# Side-chain preferences of a nanobody against a NUMOD4 domain-containing protein

The target was a NUMOD4 domain-containing protein from a Flavobacteriales bacterium.

Target sequence: MHDQQFPLYRCSANGLNWYRIASFAEFTEVQRVGNRYILHRIKAETYPEKVRIMELVGLEHGSSECSRMEYENALSKSA

Starting nanobody, numbered sequentially along the chain: QVKLQQSGGGLVQPGGSLRLSCAASESIEGMYGMGWYRQAPGNQRELVATIFSDGGTYYADSVKGRFTISRDNAKNTVYLQMNNLEPGDTAVYYCNLFLLDDSGYIRTYWGQGTQVTVSS

This is the structural model for those sequences.
């Protein structure tokens, strides 16, 4: 694992989700559905949500590092 | 630099029990979560159990009710009590630690791995 500081940027294995992880407590997700890009803001208030952040930080489930630029590009397409 | 030293594991018959330990070489203050993953041959690594800084726990559905994670803060150690073991629990178990250090860096540590084999 690399030594990293928040924010971290992650991309899903299927290429349809872009994440900006602000801390162990919250992240944003841009989700592509067809031609639409939907922004979700998630605060980790339950233990399953806390695990979700932990696994994104740890690159689990085929997620990968992606650039801030990739995230910002996807974000710019959202409404 | 934190080192995670695992102990426990081994060969056990179905229905048996084992207790895994994972000791951190330094204080785990600032930890976000500490717990266990497992990996069987040919499979991707999967989360088994996590204990968080506030003492809350999370378990994979496949182990709920059979496994219990606990922490001894004075020893910087977590334990995984595994009861009623099944052949499907056969895997290498890795303890893992996520923390945020004093400088704001995310640190991720893994133990060396401990084999658990459940065989009749």
């Amino acid at each position: 694992m690399h030594d990293q500081q928040f924010p971290l940027y992650r991309c899903s294995a299927n290429g349809l989700n872009w994440y900006r992880i602000a801390s162990f407590a919250e992240f944003t997700e841009v989700q592509r559905v067809g031609n639409r890009y939907i922004l979700h803001r998630i605060k980790a208030e339950t233990y399953p949500e806390k695990v979700r952040i932990m696994e994104l930080v740890g690159l689990e489930h085929g997620s990968s590092e992606c650039s801030r630029m990739e995230y910002e590009n996807a974000l710019s397409k959202s409404a | 630099q934190v080192k995670l030293q695992q102990s426990g594991g081994g060969l056990v018959q179905p229905g048996g029990s084992l207790r895994l330990s994972c000791a951190a070489s330094e204080s785990i203050e600032g930890m976000y979560g500490m717990g266990w993953y497992r990996q069987a041959p040919g499979n991707q690594r999967e989360l088994v159990a996590t204990i968080f800084s506030d003492g809350g726990t999370y378990y994979a559905d496949s182990v709920k009710g059979r496994f219990t994670i606990s922490r001894d803060n004075a020893k910087n150690t977590v334990y995984l009590q595994m009861n009623n073991l099944e052949p499907g629990d056969t895997a290498v178990y890795y303890c893992n630690l996520f923390l945020l250090d004093d400088s704001g860096y995310i640190r991720t540590y893994w133990g060396q791995g401990t084999q658990v084999t459940v065989s009749s």

All structures and changes in binding described here were computed, and none was measured.

## CDR3 and the neighbouring loops

The first variant changed tyrosine 105 to leucine and arginine 107 to methionine in the binder's CDR3, and was inferior by the score to the starting design, which remained the reference. Leu105 lay against target Asp3 and Gln4 rather than Gln5. Neutral methionine could not keep arginine's salt bridge to target Asp3, a plausible cost.

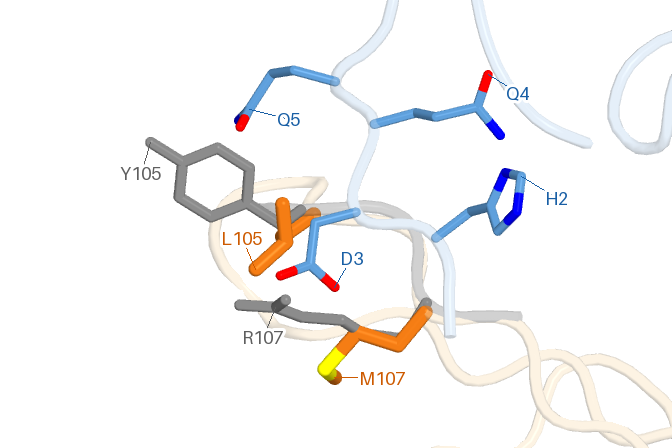
Tyrosine 105 to leucine and arginine 107 to methionine, with old side chains gray, new ones orange, and target His2 through Gln5 blue. In every panel, a dashed line is a polar contact in that particular model; some don't hold up in repeat predictions, and the text doesn't count them.

Changing tyrosine 32 to phenylalanine in CDR1 and isoleucine 106 to tyrosine in CDR3 gave a predicted loss. Tyr106 kept the backbone pairing with target Gln4 and reached target Phe24 and Val57. Phe32, lacking a hydroxyl, lost the hydrogen bonds to the target backbone at Phe24 and Lys50, which may have outweighed that reach.

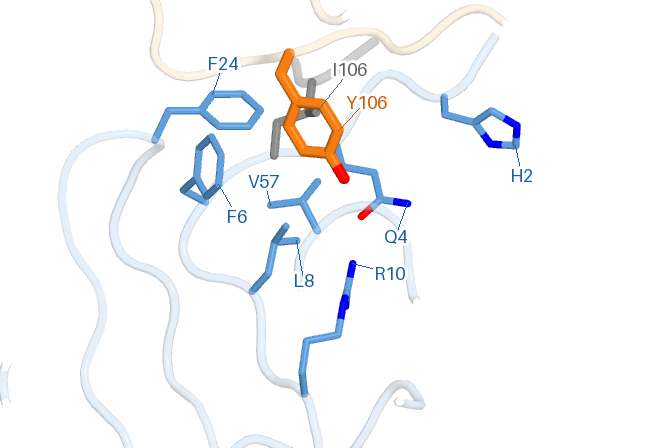
Isoleucine 106 to tyrosine, among target Gln4, Phe6, Leu8, Phe24 and Val57.

A variant combining tyrosine 32 to leucine with phenylalanine 98 to tyrosine and glycine 104 to aspartate in CDR3 was expected to be a weaker binder. Although Tyr98 added a hydrogen bond to the backbone of target Met54, Leu32 gave up tyrosine's hydrogen bonds and its contact with target Lys50. Asp104, like glycine, only grazed the target.

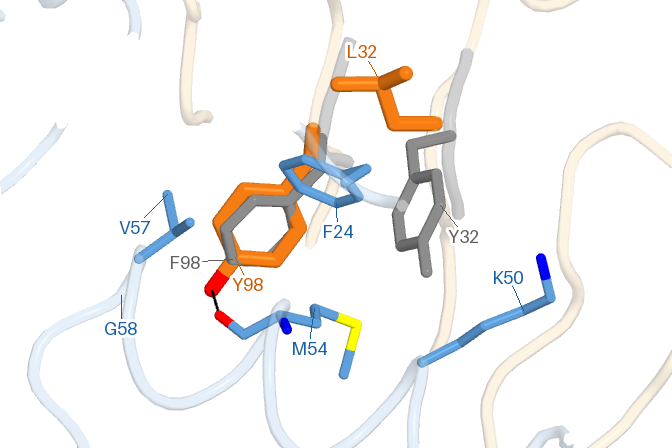
Phenylalanine 98 to tyrosine and tyrosine 32 to leucine, near target Phe24, Lys50 and Met54.

Within CDR3, serine 103 to leucine, isoleucine 106 to glutamate and arginine 107 to leucine produced a large predicted loss. The complex could not be modelled reliably. Placing a charge where isoleucine had met target Phe6 and Leu8, while removing the salt bridge to target Asp3, was probably unfavourable.

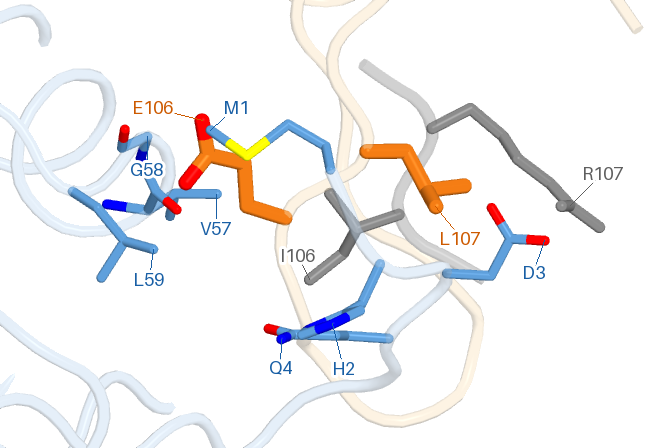
Isoleucine 106 to glutamate and arginine 107 to leucine, laid onto the reference pose near target Asp3, Gln4 and Val57.

Tyrosine 32 to arginine, paired with glycine 56 to tyrosine in CDR2, was expected to hurt greatly. No dependable pose emerged. Arginine may have suited target Phe24 poorly, or the new ring may have crowded target Tyr47.

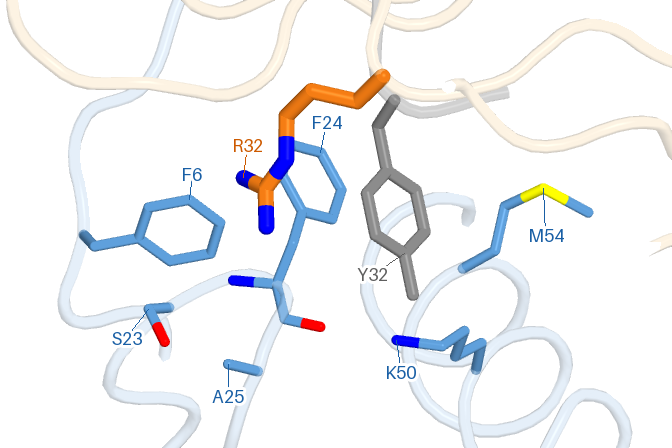
Tyrosine 32 to arginine, laid onto the reference pose near target Phe24, Lys50 and Met54.

## The polar residues of CDR3

Aspartate 102 to serine and threonine 108 to glutamine gave a predicted gain, and this variant became the reference. Neither residue at position 102 held a steady contact, and Gln108 traded threonine's contact with target Met1 for a light touch on target Gly58. Framework Tyr37 of the binder gained a hydrogen bond to target Glu55, so the benefit may have been indirect.

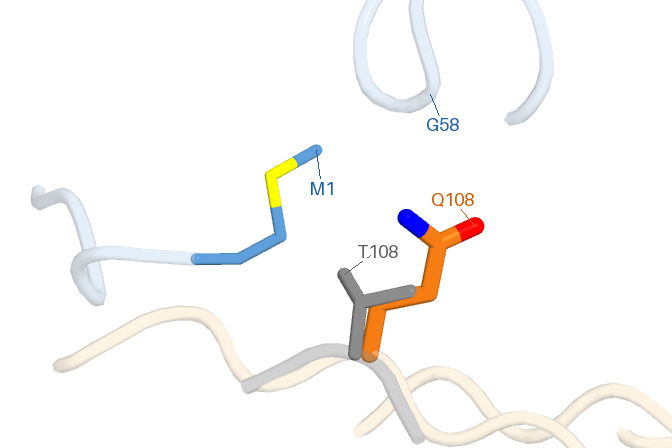
Threonine 108 to glutamine, with target Met1 and Gly58.

The next variant, with aspartate 101 to serine, glycine 104 to asparagine and arginine 107 to serine, was superior by the score and was carried forward. Asn104 paired its backbone with that of target Phe6, where glycine had only brushed the target. Ser107 replaced the salt bridge to target Asp3 with a hydrogen bond, suggesting that a positive charge was dispensable. Ser101 made no steady contact, though removing a carboxylate may have eased repulsion from target Asp3.

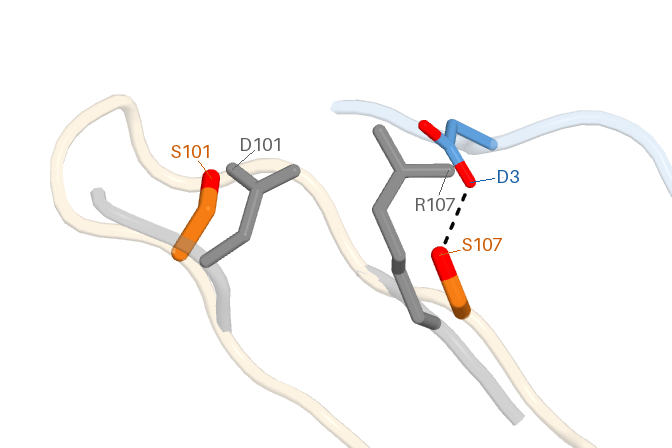
Arginine 107 to serine and aspartate 101 to serine, with target Asp3.

## The surface around target Phe24, Val51 and Met54

With threonine 50 to tryptophan in CDR2 and leucine 100 to tyrosine in CDR3, the nanobody was expected to be a stronger binder, and it became the reference. The aromatic rings kept their predecessors' partners, target Met54 and Phe24 respectively, perhaps covering them more fully. Binder Tyr32 also reached target Met54 and binder Ser101 hydrogen-bonded to target Asp3, although some packing elsewhere was lost.

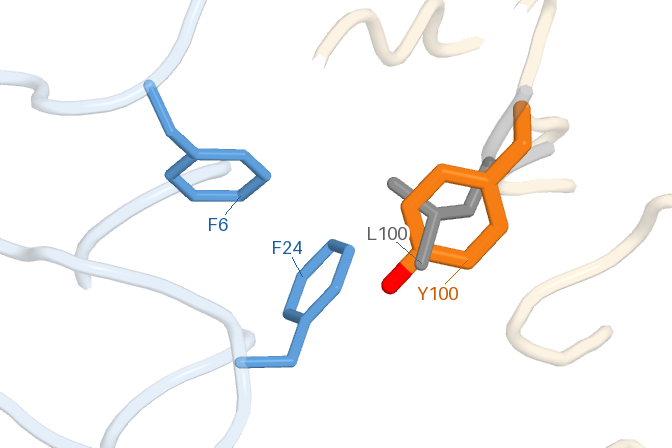
Leucine 100 to tyrosine, with target Phe6 and Phe24.

Tyrosine 32 to leucine together with tryptophan 50 to isoleucine was far inferior by the score. Ile50 still met target Met54, but Leu32 did not, and binder Tyr100 lost contact with target Phe24. The smaller aliphatic side chains probably filled this region less well.

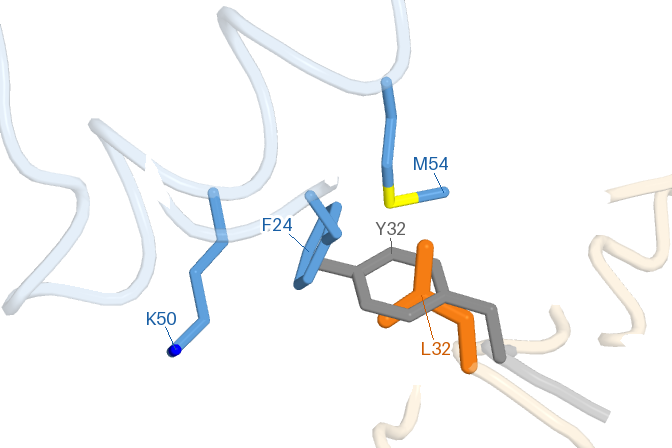
Tyrosine 32 to leucine, with target Phe24, Lys50 and Met54.

Changing tyrosine 58 to aspartate in CDR2 and tyrosine 100 to histidine brought a large predicted loss. The pose shifted, and His100 had no steady partner in place of target Phe24. Asp58 stayed against target Pro48 and Val51, nonpolar residues unlikely to compensate a carboxylate for lost water.

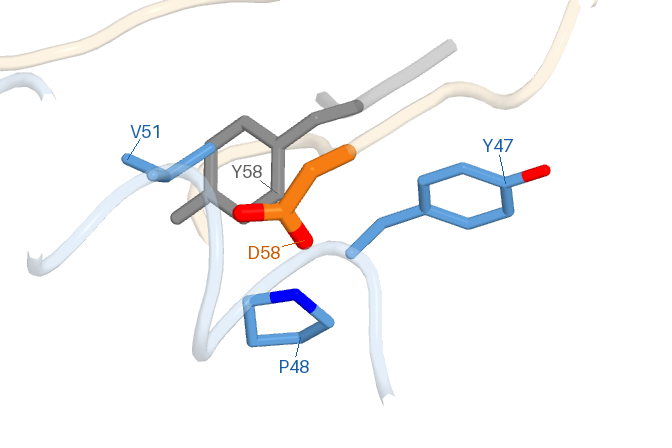
Tyrosine 58 to aspartate, with target Tyr47, Pro48 and Val51.

The variant carrying tyrosine 100 to arginine and asparagine 104 to histidine was expected to be a much weaker binder. It could not be placed with confidence, so disruption of the former contacts with target Phe24 and Phe6 remained only a possible explanation.

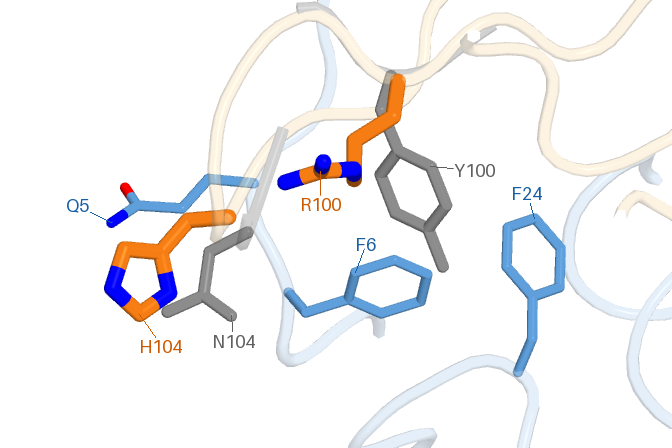
Asparagine 104 to histidine and tyrosine 100 to arginine, laid onto the reference pose near target Gln5, Phe6 and Phe24.

## The loops facing the target's helix and N-terminus

Aspartate 54 to methionine in CDR2 and tyrosine 105 to asparagine were together expected to hurt severely. The binding geometry was left uncertain. In the reference, these side chains had each hydrogen-bonded to and rested against a partner, target Tyr47 and Gln5 respectively, roles their replacements may not have filled.

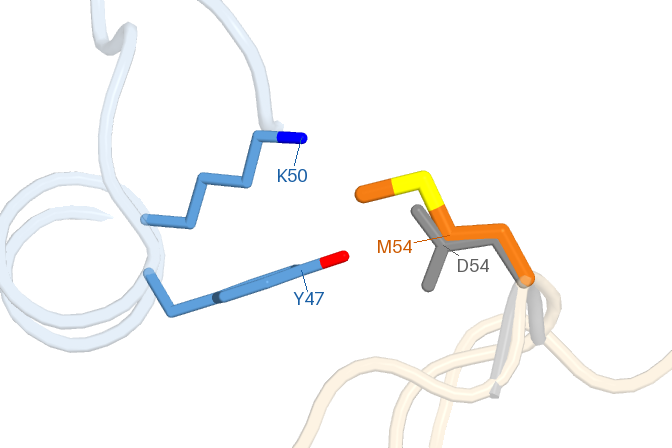
Aspartate 54 to methionine, laid onto the reference pose near target Tyr47 and Lys50.

Tyrosine 100 to threonine with serine 107 to glycine gave a predicted loss. Thr100 still touched target Phe24, but Gly107 lost serine's hydrogen bonds to target Asp3. Those made by binder Ser101, Asn104 and Tyr105 also disappeared, suggesting that the loop's polar contacts depended on one another.

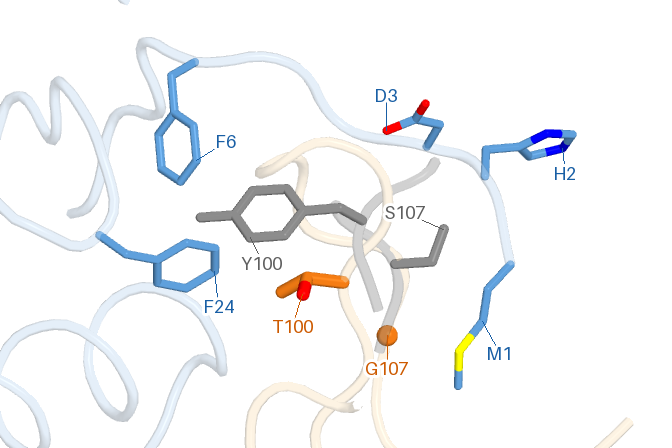
Serine 107 to glycine and tyrosine 100 to threonine, with target Met1, Asp3, Phe6 and Phe24.

The substitutions glycine 56 to leucine and serine 101 to tyrosine left the design far inferior by the score. Leu56 settled against target Tyr47 while binder Asp54 lost its packing there. Tyr101 failed to keep serine's hydrogen bond to target Asp3, perhaps because its hydroxyl lay too far out.

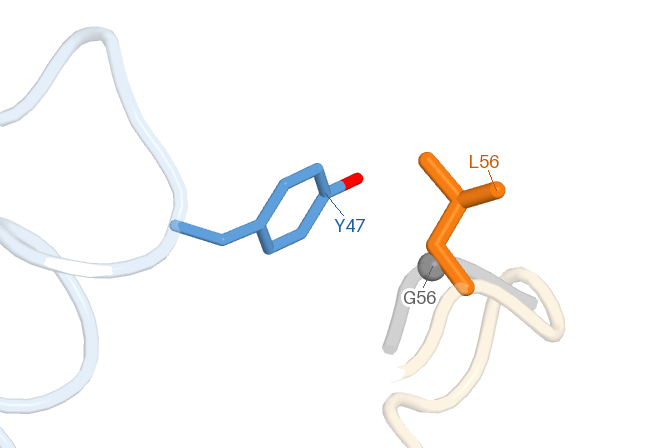
Glycine 56 to leucine, with target Tyr47.

For asparagine 104 to tyrosine and isoleucine 106 to histidine, the predicted loss was large. No reliable arrangement was found. Both original residues had paired with the target backbone, and the more polar histidine may have fitted poorly where isoleucine had met target Phe6 and Phe24.

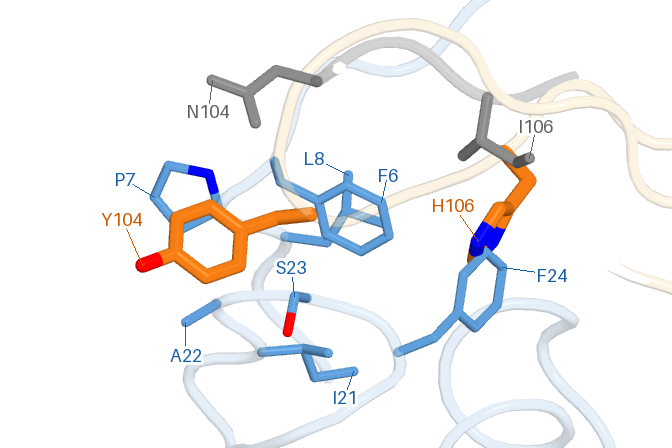
Isoleucine 106 to histidine and asparagine 104 to tyrosine, laid onto the reference pose near target Phe6, Leu8 and Phe24.

Combining aspartate 54 to tyrosine with asparagine 104 to isoleucine was expected to yield a far weaker binder. Without a trustworthy pose the cause was unclear, although the replaced residues had hydrogen-bonded to target Tyr47 and Phe6.

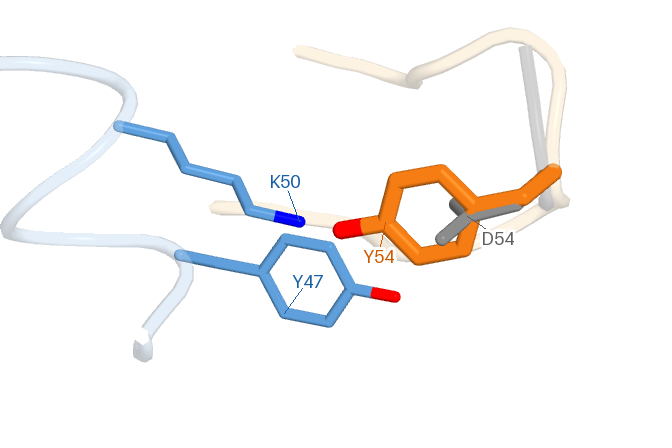
Aspartate 54 to tyrosine, laid onto the reference pose near target Tyr47 and Lys50.

Asparagine 104 to arginine and glutamine 108 to phenylalanine were expected to hurt greatly as a pair. Both new residues merely skimmed the target. The backbone pairing with target Phe6 was lost, as was the bond from binder Ser101 to target Asp3, possibly through a change in loop shape.

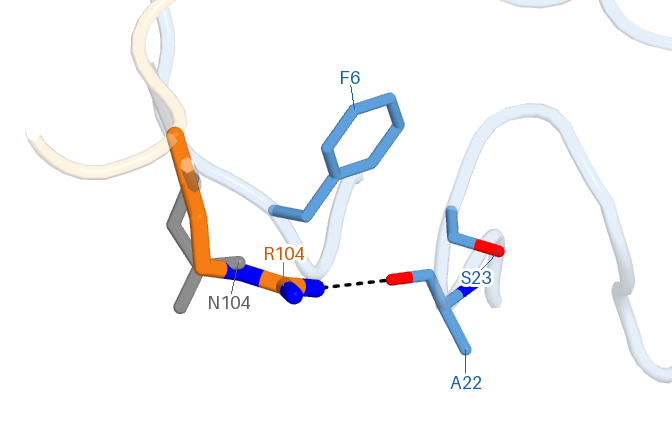
Asparagine 104 to arginine, with target Phe6, Ala22 and Ser23.

A variant with tyrosine 32 to phenylalanine, phenylalanine 52 to tyrosine in CDR2 and tyrosine 100 to phenylalanine was far inferior by the score. Only hydroxyl groups had changed, yet the modelled pose was different. Phe32 and Phe100 left target Phe24 for a surface around target Ile42, while Tyr52 moved from target Tyr47 and Lys50 to target Pro48 and Arg52.

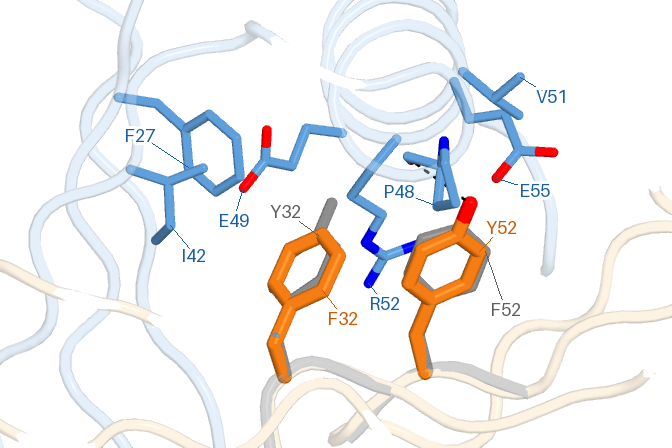
Tyrosine 32 to phenylalanine and phenylalanine 52 to tyrosine, with the old binder laid onto the new pose near target Ile42, Pro48, Glu49 and Arg52.

## The interface as a whole

The best design was the variant that introduced Trp50 and Tyr100, having inherited Ser101, Ser102, Asn104, Ser107 and Gln108. It showed a large predicted gain over the start, with a confidently modelled interface.

Final sequence: QVKLQQSGGGLVQPGGSLRLSCAASESIEGMYGMGWYRQAPGNQRELVAWIFSDGGTYYADSVKGRFTISRDNAKNTVYLQMNNLEPGDTAVYYCNLFLYSSSNYISQYWGQGTQVTVSS

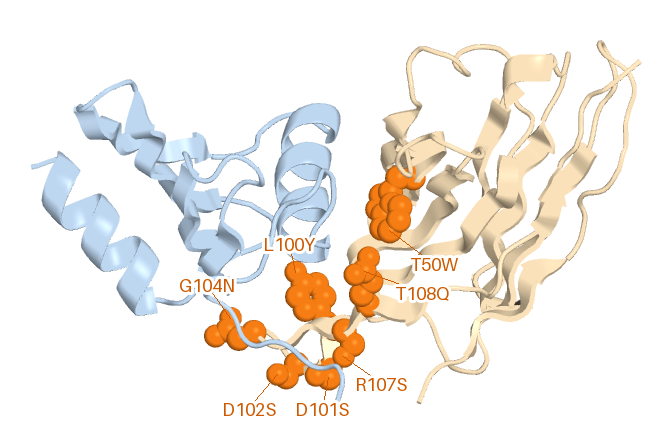
The final complex, with the target pale blue, the binder pale orange and side chains that differ from the start as orange spheres.

Because substitutions always came in combination, preferences at single positions remained inferences. The predictions favoured aromatic binder residues Tyr32, Trp50, Phe98 and Tyr100 over target Phe24 and Met54, with hydrophobic Ile106 against target Phe6 and Phe24. Binder Leu47, Phe52, Asp54 and Tyr58 covered the helix beginning at target Tyr47, while binder Tyr37 and Arg45 gave polar partners to target Glu55 and Glu60.

Along the target's N-terminus, the predictions favoured a CDR3 without its aspartates, with small hydroxyl side chains at 101 and 107 for target Asp3, Tyr105 for target Gln5, and backbone pairing through Asn104 and Ile106. They disfavoured variants that replaced binder Tyr32, Asp54, Tyr100 or Asn104, enlarged Gly56, or set a charge against the target's nonpolar surfaces.